# A nanobody against a molybdopterin synthase sulfur carrier

Our target was the sulfur carrier subunit of molybdopterin synthase from TACK group archaea. The site was a mostly helical face and its neighboring loops.

Target sequence: MKILVEVYGVLREIMGWKKMTYKVEDGLTVASLLDLILEEYPKARDVILEGGAVKDYVKVLIDGRDFRFIEGLKTKLRDGSVVSIFPPAGGG

Starting nanobody: QLQLVESGGGLVQAGGSMRLSCAASGSIADYAMGWHRQAPGKQRELVAAIRFLSTYYDDSVKGRFTISRDNTKNTVYLQMNSLKVEDTAVYYCARVRVRDYGGLYWGQGTQVTVSS

Here is the predicted structure of the unmutated complex.
């Protein structure tokens, strides 16, 4: 299936793009998608992760909904899902 | 090159438990790590993998095996519970690719034998 990943803020500089289509296996979870991204872009790890978890102030939206309000890291993606990743706002 | 040394294998009765360890010569914090096994007359197969945010388990071991890591000790573990005769194999630690779990570096293996 195809997933559109959109990144914002400092992640655009780290990754070098604003949007990227990922071809992945059906039923991929948010955790697995992030694992693929974090292997490819090591500098994103300290932006997104704290102690093996997604930082509280990092937002990951699945078709505009915060993944934490769905099933969190276990949320399954669908073909054509749009995943938007926002780093912590405000320099903090 | 990252060096991987497995230990903790041996003989155990069916239904028993065993913990395998994999000591790395350097940092493993930036890598996906995995355990593979090869039974007599069979191809090497992926058993479990650990990434940044997720773990993977083969269906044959789900609920019985737990992969974990201690990055401060550069060590990967495989806790094996409710062992079956079918789990008898040489178990290999590996650094694996995140996308497909393909092995990039391998240890020498540790034998696990499960008797009925």
């Amino acid at each position: 299936m195809k997933i559109l990943v959109e990144v914002y803020g400092v992640l655009r500089e780290i990754m070098g793009w604003k949007k990227m289509t990922y071809k992945v296996e059906d039923g991929l979870t948010v955790a697995s998608l992030l694992d693929l991204i974090l292997e490819e872009y090591p500098k994103a790890r300290d932006v997104i992760l704290e102690g093996g978890a997604v930082k509280d102030y990092v937002k990951v939206l699945i078709d505009g909904r915060d993944f934490r309000f769905i099933e969190g890291l276990k949320t399954k993606l669908r073909d054509g899902s749009v995943v938007s990743i926002f780093p912590p706002a405000g320099g903090g | 090159q990252l060096q991987l040394v497995e230990s903790g294998g041996g003989l155990v009765q069916a239904g028993g438990s065993m913990r395998l360890s994999c000591a790395a010569s350097g940092s493993i914090a930036d890598y996906a790590m995995g355990w593979h096994r090869q039974a007599p007359g069979k191809q090497r197969e992926l058993v479990a993998a650990i990434r940044f945010l997720s773990t993977y388990y083969d269906d044959s071991v789900k609920g019985r095996f737990t992969i974990s890591r201690d990055n401060t000790k550069n060590t990967v573990y495989l806790q094996m519970n409710s062992l079956k005769v079918e789990d008898t194999a040489v178990y290999y630690c590996a650094r694996v690719r995140v996308r497909d779990y393909g092995g990039l570096y391998w240890g020498q293996g540790t034998q696990v034998t499960v008797s009925s």

At the start, the binder's CDR2 lay around target D35, CDR3 met target L36 and E39, and CDR1 reached target R45. Numbering is sequential along each chain. We inferred each edit's effect from a predicted interface, so structures and outcomes alike were computed rather than measured. Each variant was made from the best design so far, the parent sequence, and compared with it. All edits were in the binder.

## R51W

R51W, in CDR2, was predicted to strongly disfavor complex formation. The arginine had packed against target S32 and D35, hydrogen-bonding to the first and forming a salt bridge with the second. With tryptophan, the binder could not be placed reliably, perhaps because the rigid ring needed too much room.

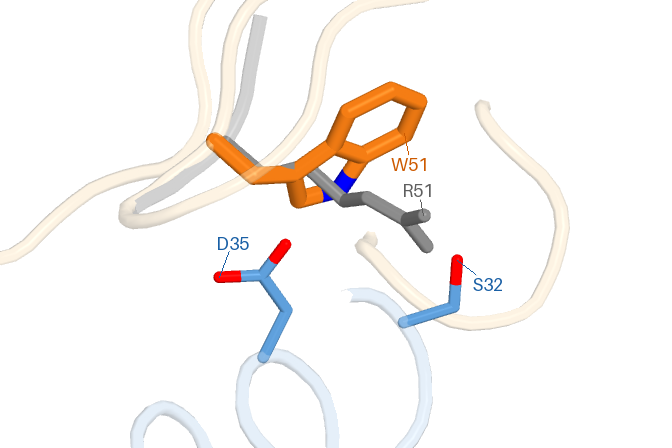
R51W beside target S32 and D35, with the old side chain gray, the new one orange and target residues blue. Here and below, any dashes link polar atoms that lie close in one sampled model; the text goes by what most predictions agree on, which may be fewer bonds.

## S54T

With S54T, the modelled binder held the target far more firmly, and this became the parent sequence. Threonine kept this CDR2 position's backbone and side-chain hydrogen bonds to target D35 and added packing against target A31, plausibly through its extra methyl group. Elsewhere, binder A29 gained a backbone hydrogen bond to target R45 and binder D30 settled against target P42, while binder R51 stopped packing against target S32.

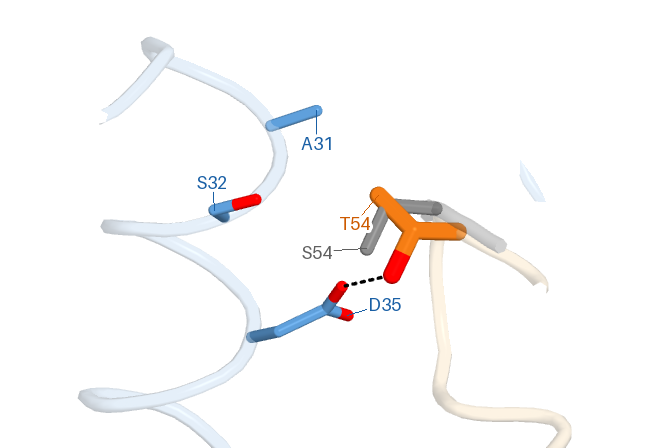
S54T with target A31, S32 and D35.

## G103A

In the parent sequence, G103A seemed inconsequential for predicted binding, and it was not kept. Neither glycine nor alanine at this CDR3 position made lasting contact with the target.

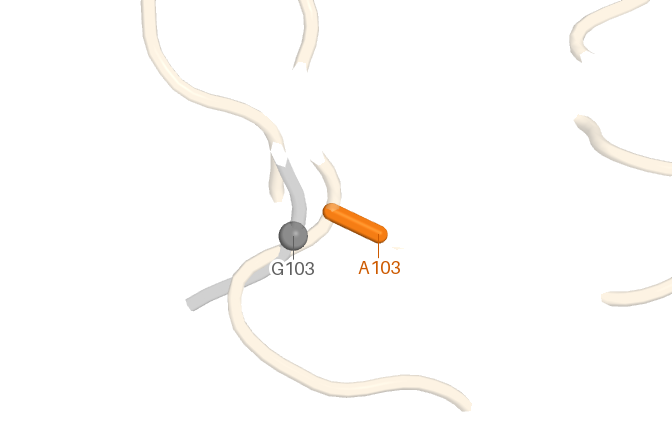
G103A, with no target residue near enough to draw.

## L53R and R99V

Following L53R and R99V, predicted binding was greatly reduced. Binder L53 had nestled among target A31, L34, L49 and L73, while R99, in CDR3, lay against target L36 and hydrogen-bonded to the backbone of target K23. The variant had no dependable placement. A charge in that nonpolar patch could be costly, but we could not separate the two edits.

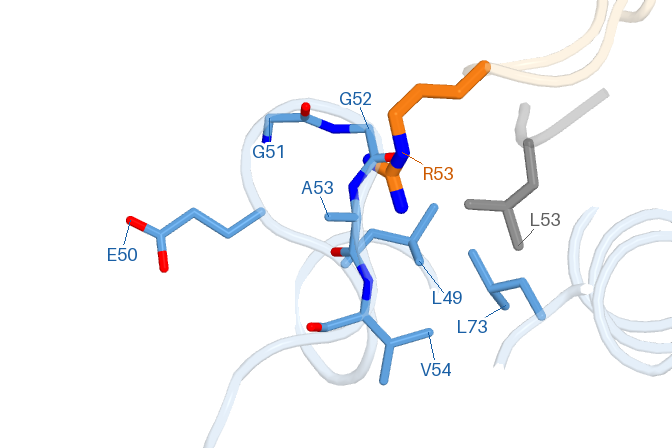
L53R laid onto the parent's pose, near target L49, A53, V54 and L73.

## T54Y and R97H

Together, T54Y and R97H were computed to heavily disfavor complex formation. Binder T54 had engaged target A31 and D35, whereas R97, in CDR3, only grazed target E39. The new arrangement was uncertain. Tyrosine may have crowded the helix, histidine may have given up useful positive charge, or both.

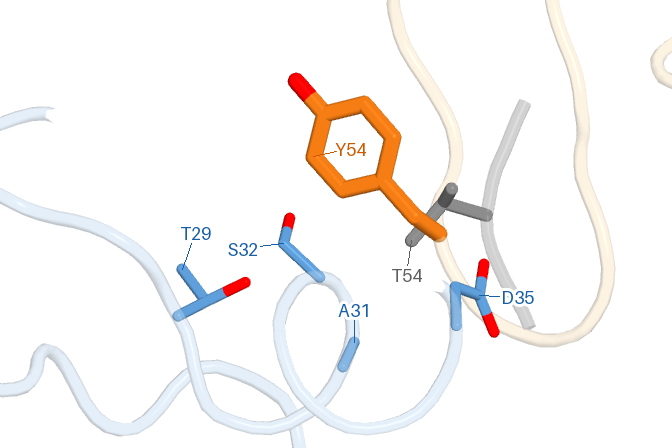
T54Y with target T29, A31, S32 and D35.

## F52M and L53F

With F52M and L53F, the binder was expected to hold the target far less firmly. Binder F52 had covered target D35, L38 and E39, beside L53 in its nonpolar patch, and both made backbone hydrogen bonds to D35. Although the replacements were also hydrophobic, no clear binding mode emerged, suggesting that shape mattered at one or both positions.

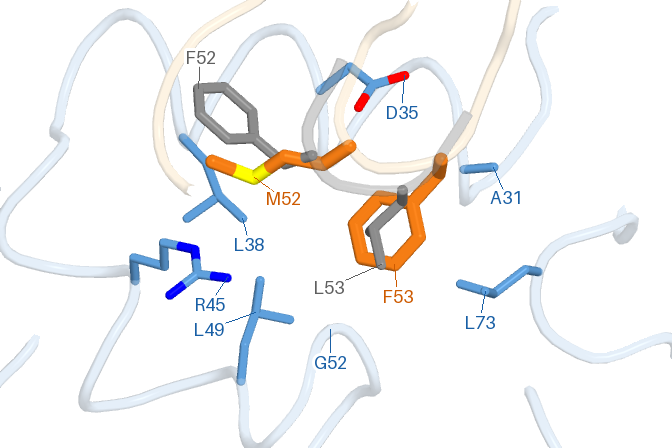
F52M and L53F with target residues including D35, L38, L49 and L73.

## Y101L and G102R

Y101L and G102R appeared favorable to predicted binding, and both entered the parent sequence. Neither CDR3 position touched the target consistently, before or after, and binder R51 lost its hydrogen bond to target S32. The contacts did not explain the gain.

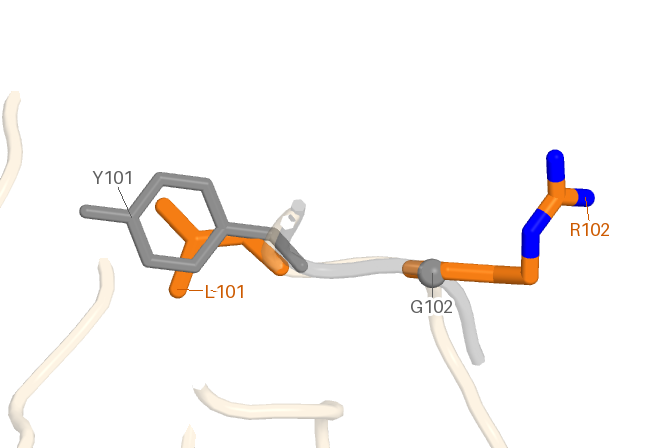
Y101L and G102R, with no target residue near enough to draw.

## R97L and V98A

After R97L and V98A, computed binding was reduced. Binder V98 had rested on target D35, L36 and E39. Alanine kept only the packing and backbone hydrogen bond with E39, which position 97 still just brushed. The smaller footprint and the lost charge were both possible causes.

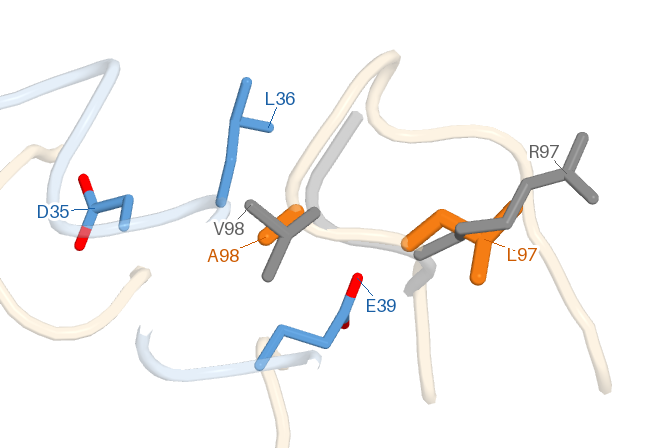
R97L and V98A with target D35, L36 and E39.

## A29W

A29W, in CDR1, likely disfavored complex formation, according to the prediction. Alanine had only skimmed target R45 in this parent, while tryptophan packed against target R45 and L49. So more contact was no guarantee of improvement; perhaps accommodating the ring cost more than it returned.

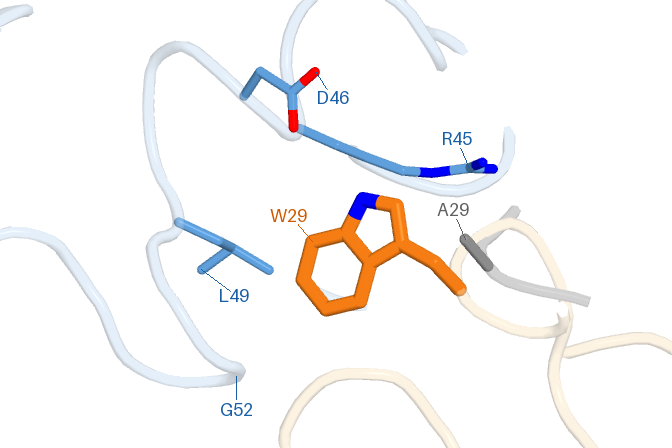
A29W with target R45, D46, L49 and G52.

## V98T

With V98T, the modelled binder held the target less firmly. Threonine, nearly the same shape as valine, preserved the contacts with target D35, L36 and E39 and even added a hydrogen bond to E39. One reading is that this bond did not repay the cost of taking a hydroxyl out of water and placing it beside a leucine.

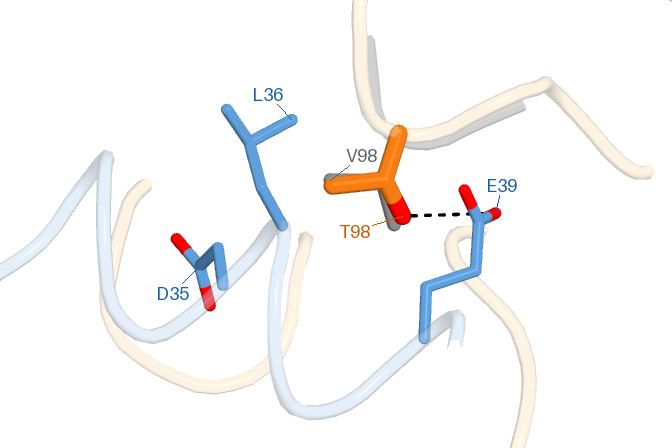
V98T with target D35, L36 and E39.

## R97W and V98H

R97W with V98H seemed highly unfavorable to predicted binding. Two aromatic rings replaced an arginine at the fringe of target E39 and a compact valine seated on the helix, and the complex could no longer be modelled convincingly. Crowding was a plausible cause, though neither edit was tested alone.

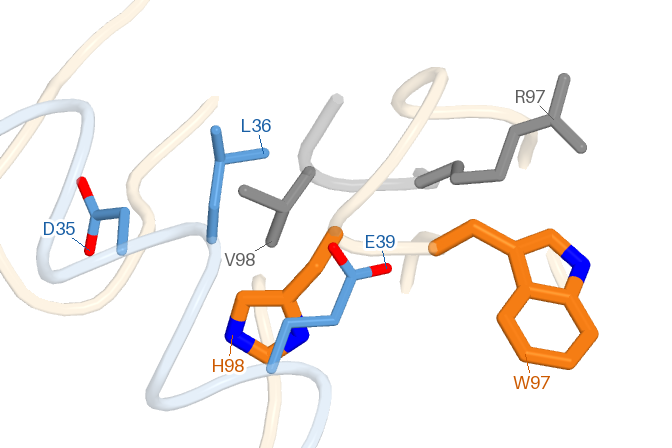
R97W and V98H with target D35, L36 and E39.

## L53N

Following L53N, predicted binding fell sharply. Here the leucine was changed on its own, and that sufficed to leave the binder without a trustworthy position. Asparagine is similar in size but polar, so target A31, L34, L49 and L73 probably needed a hydrophobic partner.

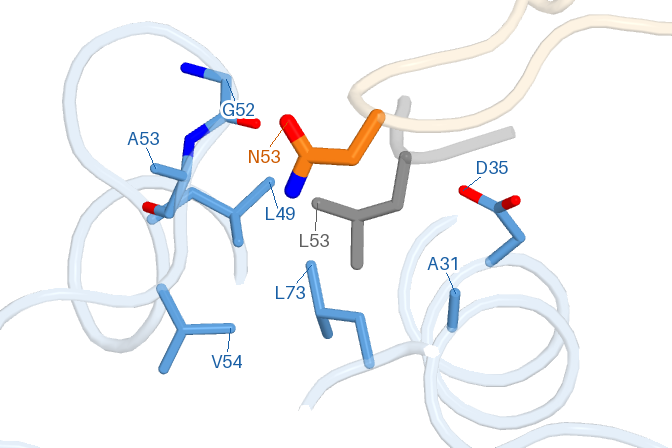
L53N laid onto the parent's pose, near target A31, D35, L49 and L73.

## R97S

R97S was predicted to disfavor complex formation. Both arginine and serine made only glancing contact with target E39, so direct contacts told us little. Arginine may have attracted this acidic face from a distance or supported the shape of CDR3.

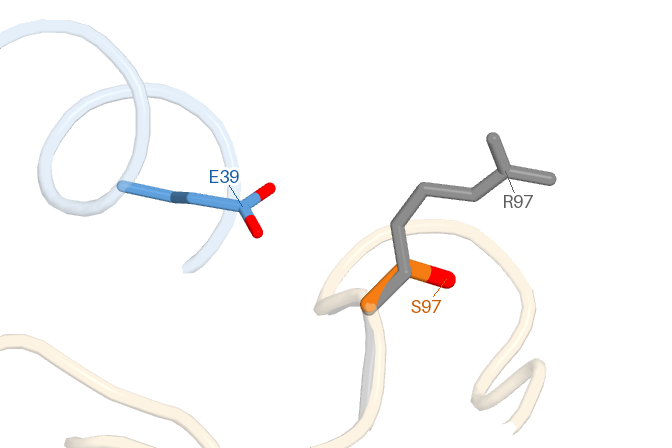
R97S with target E39.

## A29S

With A29S, the binder's predicted hold on the target loosened. Serine, like alanine, scarcely reached target R45. The added hydroxyl gained no partner on the target, and the contacts gave no clear reason for the loss.

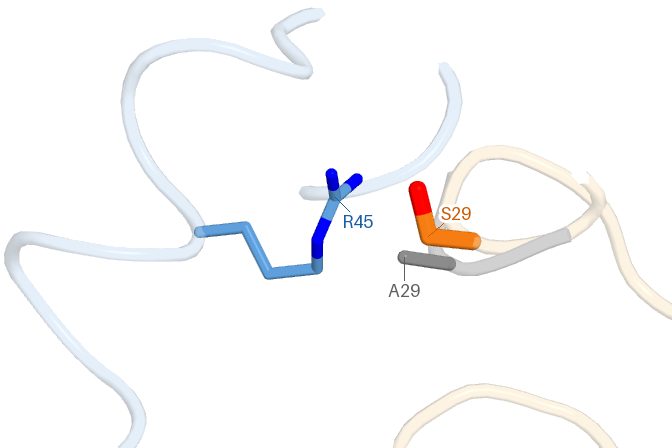
A29S with target R45.

## A29D

A29D seemed to make little difference to computed binding, and the parent sequence stayed. Aspartate made a backbone hydrogen bond to target R45, but no salt bridge, while binder F52 lost its packing against that arginine. The two changes may have cancelled.

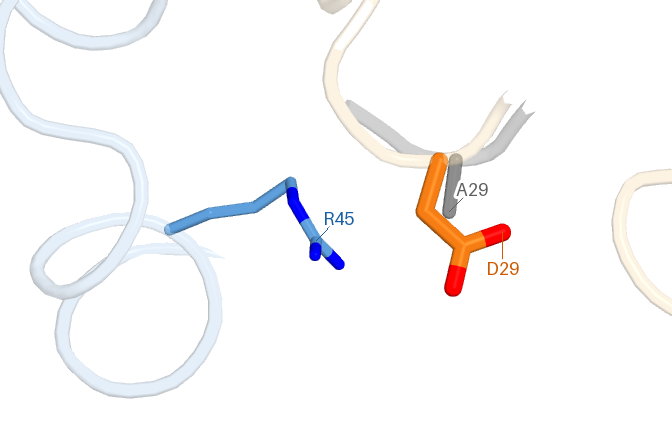
A29D with target R45.

## T54E

Following T54E, predicted binding was essentially unaltered, so threonine remained. Glutamate retained the packing against target A31 and the backbone hydrogen bond to target D35, adding hydrogen bonds to target T29 and S32 and packing against S32. However, it gave up the side-chain bond to D35 and put a negative charge near that aspartate, which probably offset the gains.

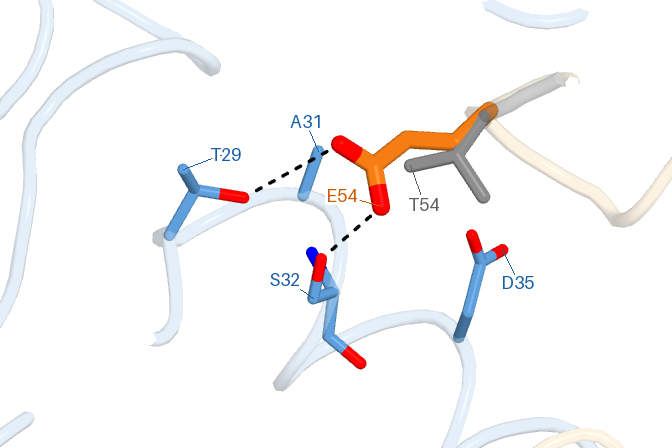
T54E with target T29, A31, S32 and D35.

## A29Q and V96Y

A29Q and V96Y were expected to strongly disfavor complex formation. Binder position 29 remained at the edge of target R45. In CDR3, position 96 lost its faint contact with target E39, and V98 came away from target L36. Tyrosine may have disturbed that loop, although glutamine could also have contributed.

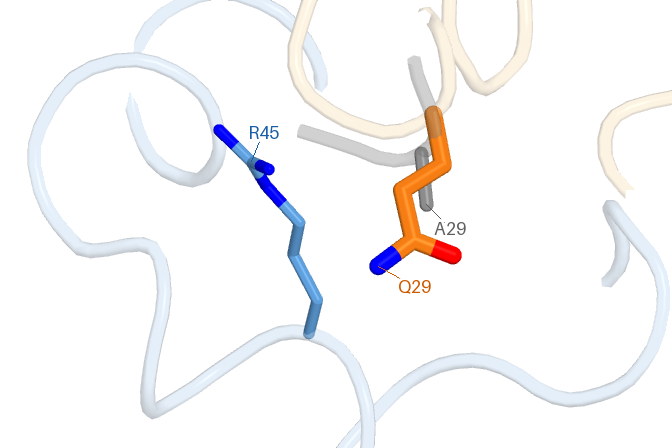
A29Q with target R45.

## R51A

With R51A, the modelled binder held the target more firmly, and the edit was kept. By now the arginine had neither its salt bridge nor its hydrogen bond and merely packed against target D35. Alanine did the same, and binder T54 gained packing against D35 too. Taken with R51W, this suggested that a small side chain let CDR2 sit more snugly.

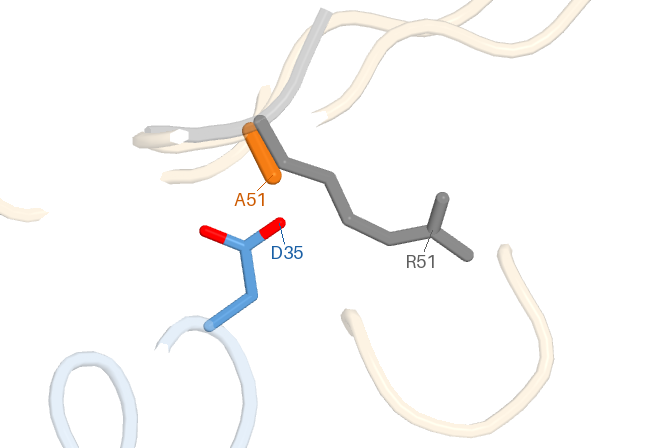
R51A with target D35.

## The design with R51A, S54T, Y101L and G102R

The best design overall carried these edits. It was predicted to bind far better than the start, with a confidently modelled interface.

Final sequence: QLQLVESGGGLVQAGGSMRLSCAASGSIADYAMGWHRQAPGKQRELVAAIAFLTTYYDDSVKGRFTISRDNTKNTVYLQMNSLKVEDTAVYYCARVRVRDLRGLYWGQGTQVTVSS

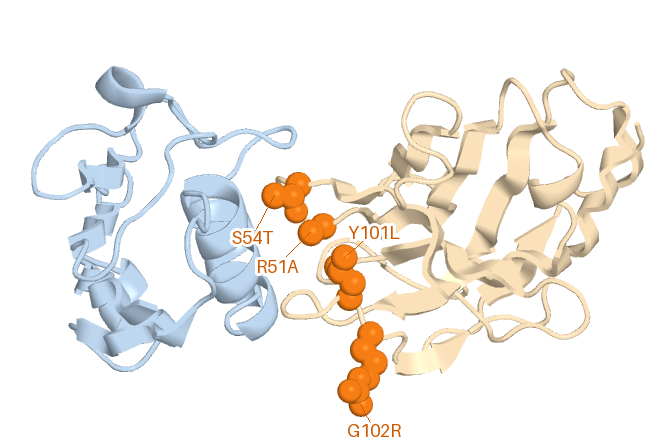
The final complex, with the target pale blue, the binder pale orange and the side chains that differ from the start as orange spheres.

So what did this target want? The predictions favored a CDR2 whose positions 52 to 54 made backbone hydrogen bonds to target D35, with F52 lying across the helix and L53 in the nonpolar patch. Alanine did best at binder position 51. At 54, threonine beat serine, and glutamate did about as well as threonine.

In CDR3, they favored compact, nonpolar V98 against target L36 and E39, arginine at 97, and the L101 and R102 pair, for reasons unclear. Binder R99 reached target K23 and L36, and binder D30 formed a salt bridge with target R45, though neither was tested alone. Alanine or aspartate suited binder position 29.

The predictions argued against tryptophan at binder position 51, polar replacements at 53 or 98, serine at 97, and tryptophan or serine at 29, even where an edit offered an extra contact.